The target was the diguanylate cyclase DosC from an unclassified Amycolatopsis.

Target sequence: MIALVALHRGLLLTQFQRDARTDVTTGLATKRWWRTVAERYLERARANQDSVGVLLLDLDHFKAINDTYGHPTGDLVLREIALSLRDEVREQDVCGRWGGEEFAIALPDIPSAEHLGHIADRIRRRIPQVIVTLPGQDSVISDLTVSIGCALYPAEHLTSVDDVLVAADAALYRAKQAGRNRVELASA

Starting minibinder sequence: MKEEAYKLMTEVSDFVHEIMEEAQDSDMSSDEYDELKDFLDAAKYEFTQAVYALLEELEEEEEEQ

In silico complex, binder last:
């Protein structure tokens, strides 16, 4: 009874979130809306023989922040990271919340995988500079790090948003396995 | 074929994300959360690599014809 009710409620919440365009915690695009926009960018790039970069980002050790400071502080950290990501990208770039501590960025008109890697590394270097001031306190959270996986469309065997995301996700995993706080480019 | 394989990989990724969202909002310890995430991420990665390897083999066989 309880488990079935919890599953049903979880499915309803998932549907509601799929209809929304903005993540309430971060102010970034929701996962569903980000995917819709990224799909449009790939369709446009295919038609114009242009390219689209995709970054997947995962905050290193985010659960420890929640455990130490509580979930409201964790949400504040996510919001400050989101603001920093938006400051580091162009207006036409779309940032979204991909998971609990994961973010996605789609960047149209990226000329090469090397250029995409430079953008990702600039973002990575910026994250430790984010300062999160705790409400009513003089203490701060700083020196956060992020792991980033990158994939560039078009590439051999990458024909859809899903293909590019799978490649970027595999690269993100390699970044975490290599010690976190680093950028990896898709090889396939 | 290739499109179906990539759709399945995306569904696996979405499911892992749903599990981790529930784990994030739970009373799970930081160590338990990290261990679960590492396990699921590793499983997802290995699945993805296996699918890539299979697709590559099928393409090589087609080119030999």
């Amino acid at each position: 009874m309880i488990a079935l009710v919890a599953l049903h409620r979880g499915l309803l919440l998932t549907q509601f979130q799929r209809d929304a365009r903005t993540d309430v915690t971060t102010g970034l695009a929701t996962k569903r809306w980000w995917r819709t926009v990224a799909e449009r960018y790939l369709e446009r790039a295919r038609a114009n023989q242009d390219s689209v970069g995709v970054l997947l980002l995962d905050l290193d050790h985010f659960k420890a922040i929640n455990d130490t400071y509580g979930h409201p502080t964790g949400d504040l950290v996510l919001r400050e990271i989101a603001l920093s990501l938006r400051d580091e990208v162009r207006e036409q770039d779309v940032c979204g919340r991909w998971g609990g501590e994961e973010f996605a960025i789609a960047l149209p008109d990226i000329p090469s995988a090397e250029h995409l890697g430079h953008i990702a590394d600039r973002i990575r270097r910026r994250i430790p500079q984010v300062i999160v001031t705790l409400p009513g306190q003089d203490s701060v959270i700083s020196d956060l790090t992020v792991s980033i996986g990158c994939a560039l469309y078009p590439a051999e065997h990458l024909t859809s948003v899903d293909d590019v995301l799978v490649a970027a996700d595999a690269a993100l995993y390699r970044a975490k396995q290599a010690g976190r706080n680093r950028v990896e480019l898709a090889s396939a | 074929m290739k499109e179906e394989a990539y759709k399945l990989m995306t569904e696996v990724s979405d499911f892992v994300h749903e599990i981790m969202e529930e784990a994030q909002d739970s009373d799970m310890s930081s160590d338990e959360y990290d261990e679960l995430k590492d396990f699921l991420d590793a499983a997802k990665y290995e699945f993805t690599q296996a699918v890539y390897a299979l697709l590559e083999e099928l393409e090589e066989e087609e080119e030999e014809q």

Nothing was tested in the laboratory; all structures and effects on binding are computed predictions.

The first design changed Thr10→Gln in the binder's first helix, and predicted binding held steady. Thr10 had rested against the target's Asp162, whereas the longer glutamine lay against its Arg35, apparently an even trade. The starting sequence remained the baseline, the best design so far.

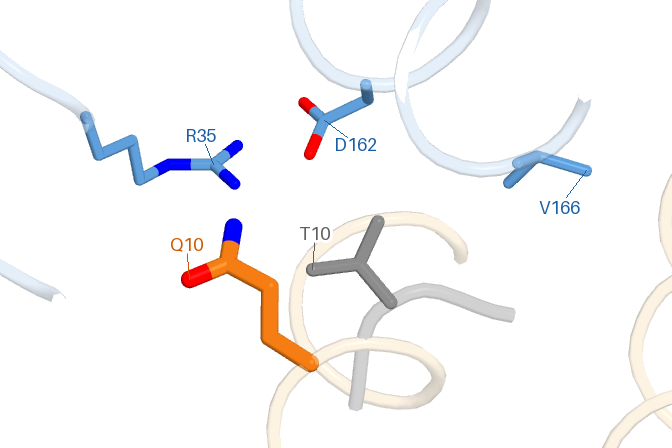
Thr10→Gln with the target's Arg35, Asp162 and Val166, showing the old side chain in gray, the new one in orange and target residues in blue. In every panel, a dashed line is a polar contact in that particular model; the text counts only contacts that most of the models share.

Ser13→Met with Glu64→Gln was predicted to outperform the baseline. Ser13, in the first helix, had made no stable contact, but methionine reached the target's Trp98, Val166 and Asp169. Binder position 64 touched the target in neither form. Burial of the flexible, nonpolar methionine was therefore the likelier cause, although it was not tested alone. Both changes were carried forward.

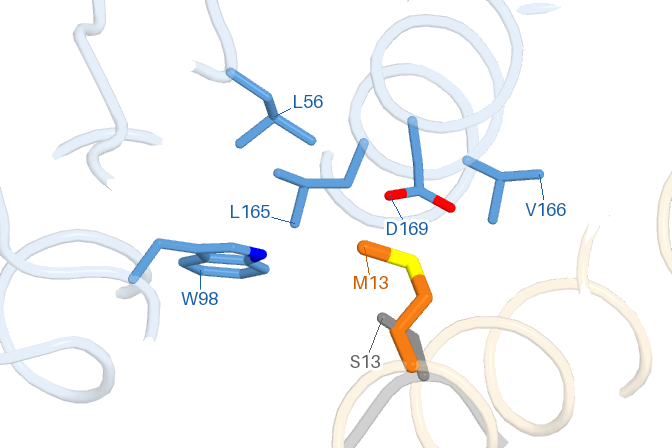
Ser13→Met with the target's Leu56, Trp98, Leu165, Val166 and Asp169.

With His17→Glu and Tyr45→Gly, binding would probably be compromised. His17, in the first helix, had hydrogen-bonded to the target's Lys31, Glu102 and Trp98 backbone. Glutamate lost these bonds and brought negative charge close to the target's Asp58 and Glu102. In the second helix, glycine gave up tyrosine's packing against the target's Ala170, Tyr173 and Arg174. Either repulsion or lost packing could have been responsible, and the pair was discarded.

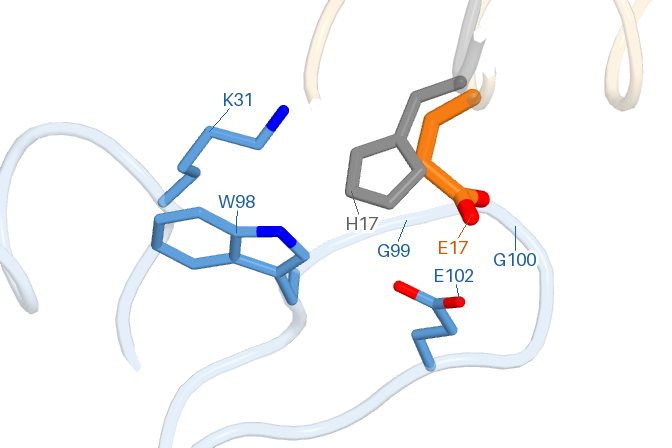
His17→Glu with the target's Lys31, Trp98, Gly99, Gly100 and Glu102.

The Tyr52→Phe variant was expected to bind as well as the baseline. Both rings lay against the target's Val166 from the second helix, suggesting that the hydroxyl added little. Tyrosine was retained.

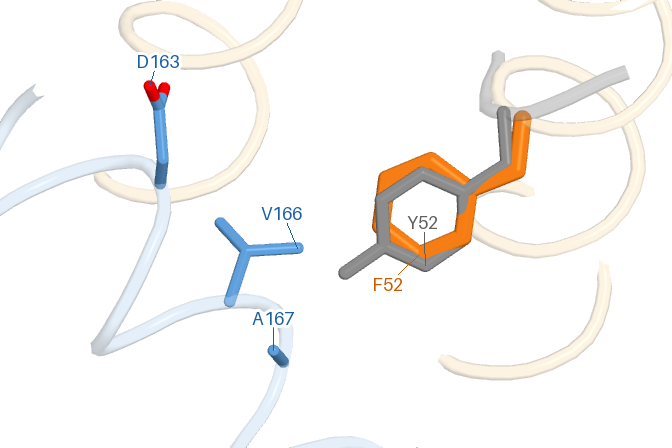
Tyr52→Phe with the target's Asp163, Val166 and Ala167.

For Gln24→Ile with Tyr45→Leu, the prediction was unchanged binding. At the end of the first helix, isoleucine gave up a hydrogen bond to the target's Asn66, added packing on its Phe62 and kept the contacts with its Lys63. Leu45 still covered the target's Ala170 and Tyr173, though not Arg174. A nonaromatic side chain thus seemed tolerable at position 45, but neither change was adopted.

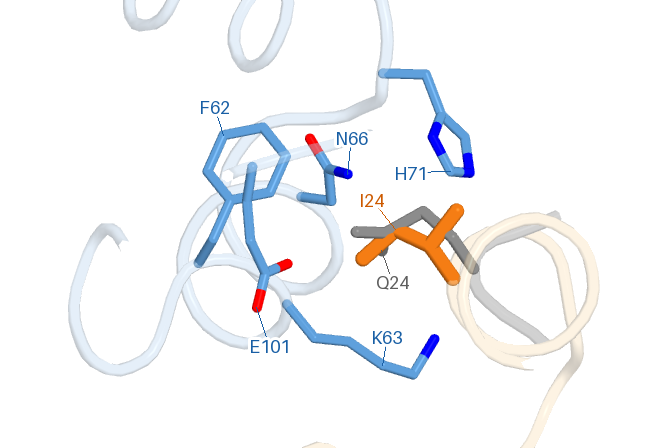
Gln24→Ile with the target's Phe62, Lys63, Asn66, His71 and Glu101.

Compared with the baseline, His17→Ser came out ahead in predicted binding. Of histidine's contacts, serine kept only a hydrogen bond to the target's Glu102, while the binder's Glu21 gained contact with the target's Gly100. The lost bonds make this gain hard to explain from contacts alone. A small, neutral donor may have fitted this acidic site more easily than a bulky ring or the earlier glutamate. This design became the baseline.

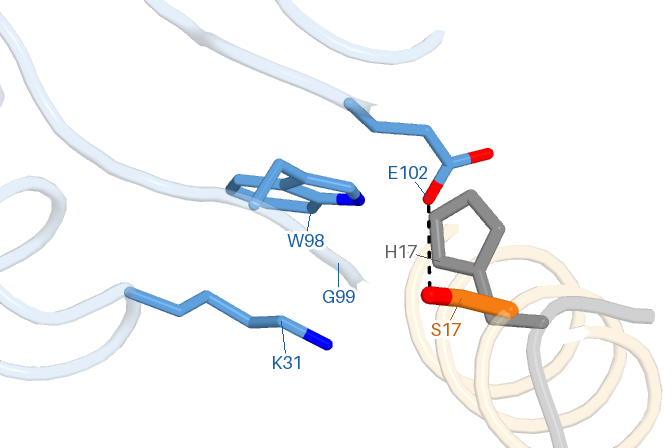
His17→Ser with the target's Lys31, Trp98, Gly99 and Glu102.

Introducing Lys2→Arg would probably leave binding unaffected. Lysine, near the binder's N-terminus, had no lasting contact, and arginine reached His157 in a target loop. This peripheral contact appeared to be worth little, and the change was not kept.

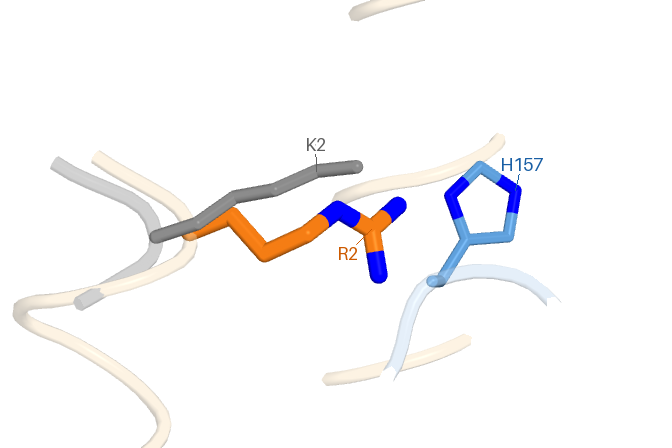
Lys2→Arg with the target's His157.

The Asp41→Tyr variant was expected to bind more tightly than the baseline. Asp41, in the second helix, had formed a salt bridge with the target's Lys176 but sat near its like-charged Asp58. Tyrosine hydrogen-bonded to the target's Asp58 and Glu102 and packed against its Tyr173 and Lys176. The binder's Lys37 also switched from the target's Glu102 to Glu101. Replacing repulsion with hydrogen bonds and ring packing plausibly outweighed the lost salt bridge, and the change was carried forward.

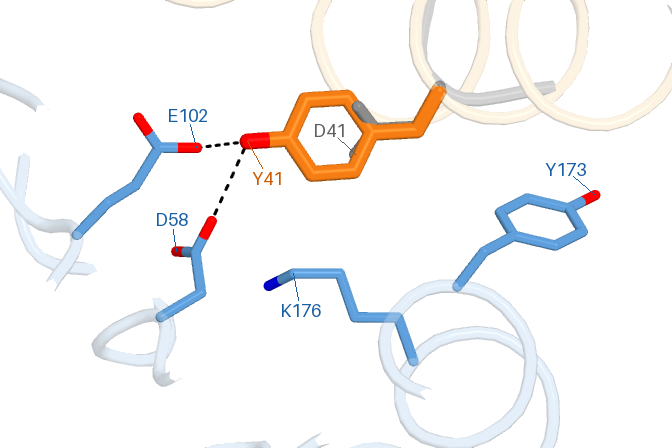
Asp41→Tyr with the target's Asp58, Glu102, Tyr173 and Lys176.

For Thr10→Val, Glu21→Asp and Gln24→Met, all in the first helix, the computed result was improved binding. Val10 stayed against the target's Asp162 without threonine's hydrogen bond. The shorter Asp21 kept the bond to the target's Gly100 backbone but lost packing on Gly99 and Gly100. Met24 traded hydrogen bonds to the target's Asn66 and Glu101 for packing across Phe62, Lys63 and Asn66. Broader nonpolar contact may have helped, although isoleucine there had brought no gain in an earlier pair. No single change could be credited, and all three entered the baseline.

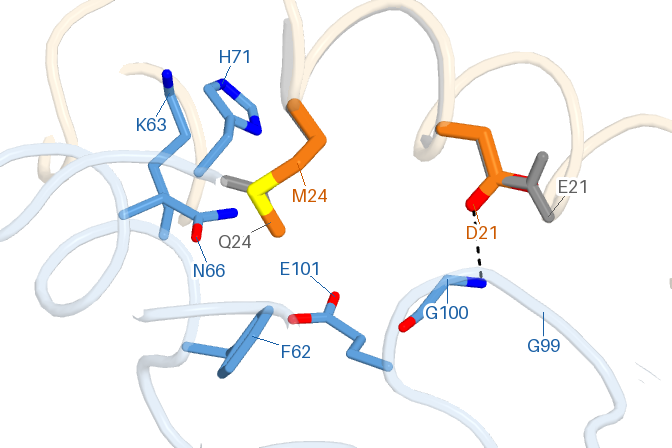
Gln24→Met and Glu21→Asp with the target's Phe62, Lys63, Asn66, His71, Gly99, Gly100 and Glu101.

Phe15→Leu matched the baseline in predicted binding. Neither side chain engaged the target from this first-helix position, and phenylalanine stayed.

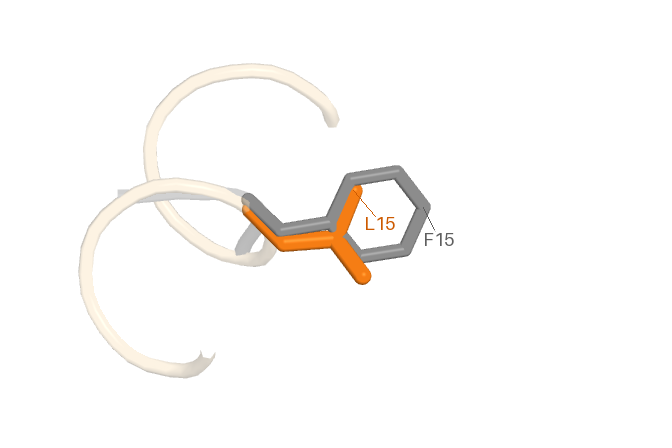
Phe15→Leu, with no target residue close enough to be drawn.

If Met9→Arg, Met28→Leu and Lys37→Tyr were made together, binding would probably be severely compromised. Arg9, in the first helix, exchanged packing on the target's Val166 for a salt bridge with its Asp163. Leu28, in the connecting loop, kept the backbone bond to the target's Lys63. Tyr37 hydrogen-bonded to the target's Asp58 but forfeited lysine's salt bridges with Asp58 and Glu101. Losing the positive charge at this acidic patch, or the nonpolar contact at position 9, could explain the drop. The set was rejected.

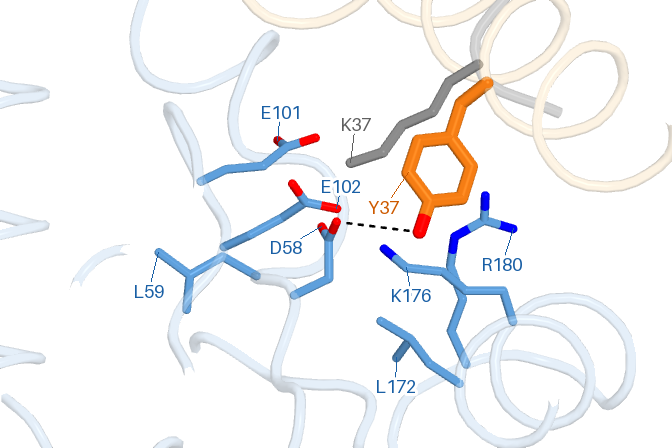
Lys37→Tyr with the target's Asp58, Leu59, Glu101, Glu102, Leu172, Lys176 and Arg180.

The variant carrying Val10→Asn, Asp25→Leu and Tyr33→Lys was expected to bind far less tightly than the baseline. Asn10 stayed on the target's Asp162 and added a hydrogen bond to its Arg35, while Leu25 lost only a glancing contact with the target's His71. Tyr33, in the second helix, had packed against the target's Lys63 and Glu101 and hydrogen-bonded to the latter; lysine made no stable contact. The binder's Ser17 and Met24 also lost hydrogen bonds. Removal of the ring was the most plausible cause, though it was not isolated, and the baseline stood.

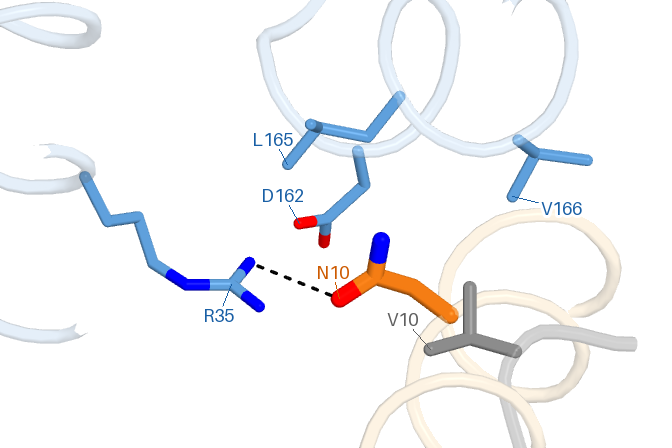
Val10→Asn with the target's Arg35, Asp162, Leu165 and Val166.

Taken together, Lys2→Arg, Asp25→Glu and Glu56→Lys left predicted binding steady. Arg2 only grazed the target's His157, and Glu25 brushed its His71 as aspartate had. The charge reversal at position 56, in the second helix, involved no target contact. None was kept.

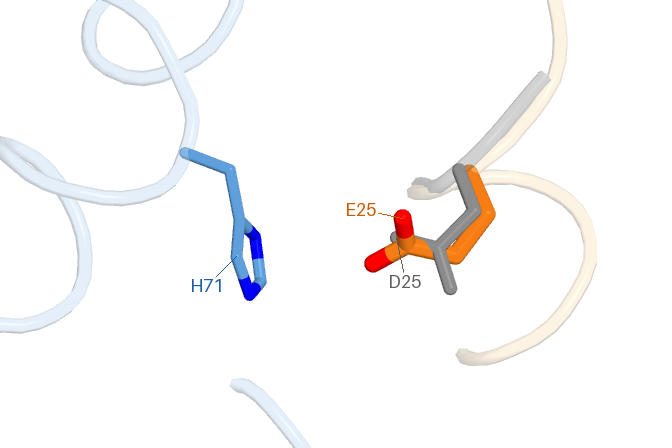
Asp25→Glu with the target's His71.

Against the baseline, Glu61→Leu was predicted to perform about equally. This position near the binder's C-terminus made no lasting contact with either side chain, so the added hydrophobicity presumably found no partner. Glutamate was retained.

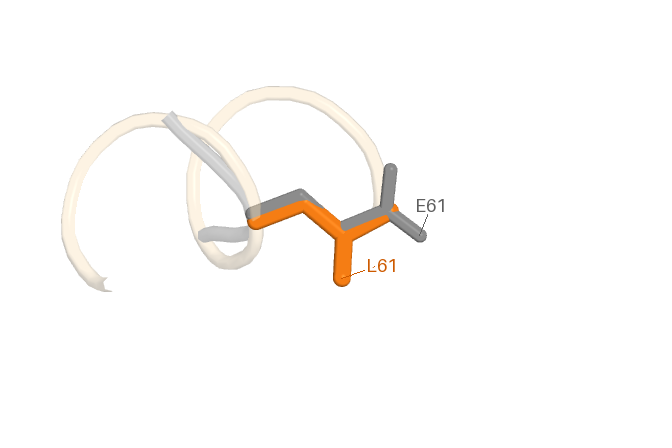
Glu61→Leu, with no target residue close enough to be drawn.

Combining Lys2→Arg and Phe15→Leu would probably leave binding where it was, as each had alone. Arg2 skimmed the target's His157, position 15 remained out of contact, and the baseline was unchanged.

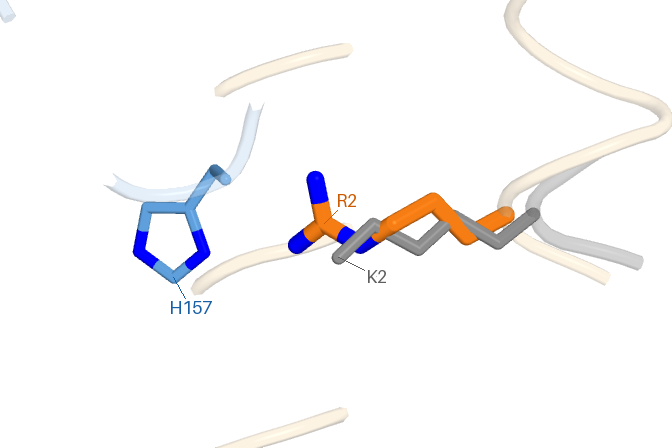
Lys2→Arg with the target's His157.

The variant with Met13→Ser, Met24→Gln and Tyr52→Ile was expected to bind far more weakly than the baseline. Met13 had packed against the target's Trp98, Leu165, Val166 and Asp169, whereas serine hardly reached Asp169. Gln24 regained hydrogen bonds to the target's Asn66 and Glu101, and Ile52 made only marginal contact with its Val166. The binder's Tyr41 also lost its bond to the target's Asp58. Stripping packing from around the target's Val166 probably contributed, consistent with the earlier gain when Met13 was introduced, but the three effects could not be separated. The set was discarded.

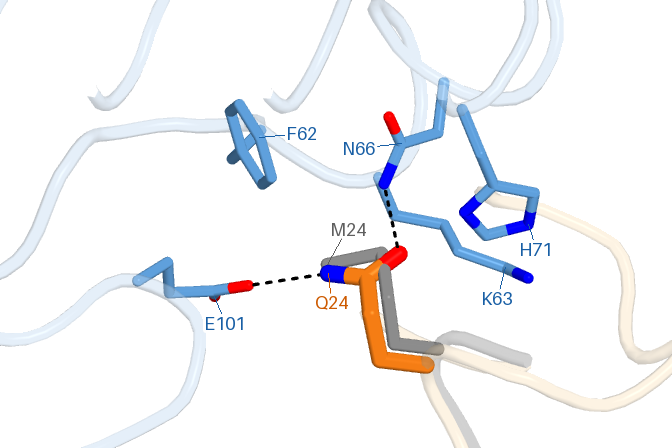
Met24→Gln with the target's Phe62, Lys63, Asn66, His71 and Glu101.

The best design overall carried Thr10→Val, Ser13→Met, His17→Ser, Glu21→Asp, Gln24→Met, Asp41→Tyr and Glu64→Gln. It was predicted to bind far better than the starting design, with a confidently modelled interface.

Final sequence: MKEEAYKLMVEVMDFVSEIMDEAMDSDMSSDEYDELKDFLYAAKYEFTQAVYALLEELEEEEEQQ

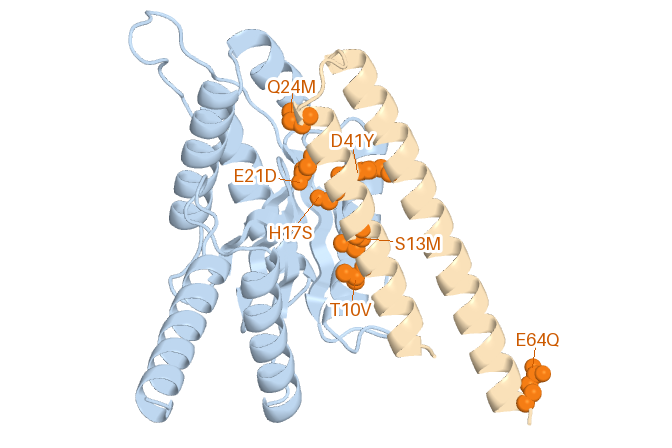
The whole final complex, with the target in pale blue, the binder in pale orange and side chains that differ from the start as orange spheres.

The predictions favored nonpolar coverage of the target's Trp98, Leu165 and Val166, supplied by the binder's Met13 with Met9 and an aromatic ring at 52. At the target's acidic Asp58, Glu101 and Glu102, they favored hydrogen-bond donors and positive charge: a small serine at binder position 17, tyrosine at 41 and lysine at 37. The binder's Tyr33 and Met24 covered the region around the target's Lys63, and tyrosine or leucine at 45 covered its Ala170 and Tyr173. Only Ser17 and Tyr41 were shown to improve predicted binding individually; the other preferences were inferred largely from combined changes.

The predictions argued against acidic side chains at binder positions 17 and 41 and, less directly, against shrinking 13, 45 or 52 to the point of losing contact, placing arginine at 9, or giving up Tyr33 or Lys37. The changes tried at binder positions 2, 15, 56 and 61, at or beyond the edge of the interface, offered no predicted gain.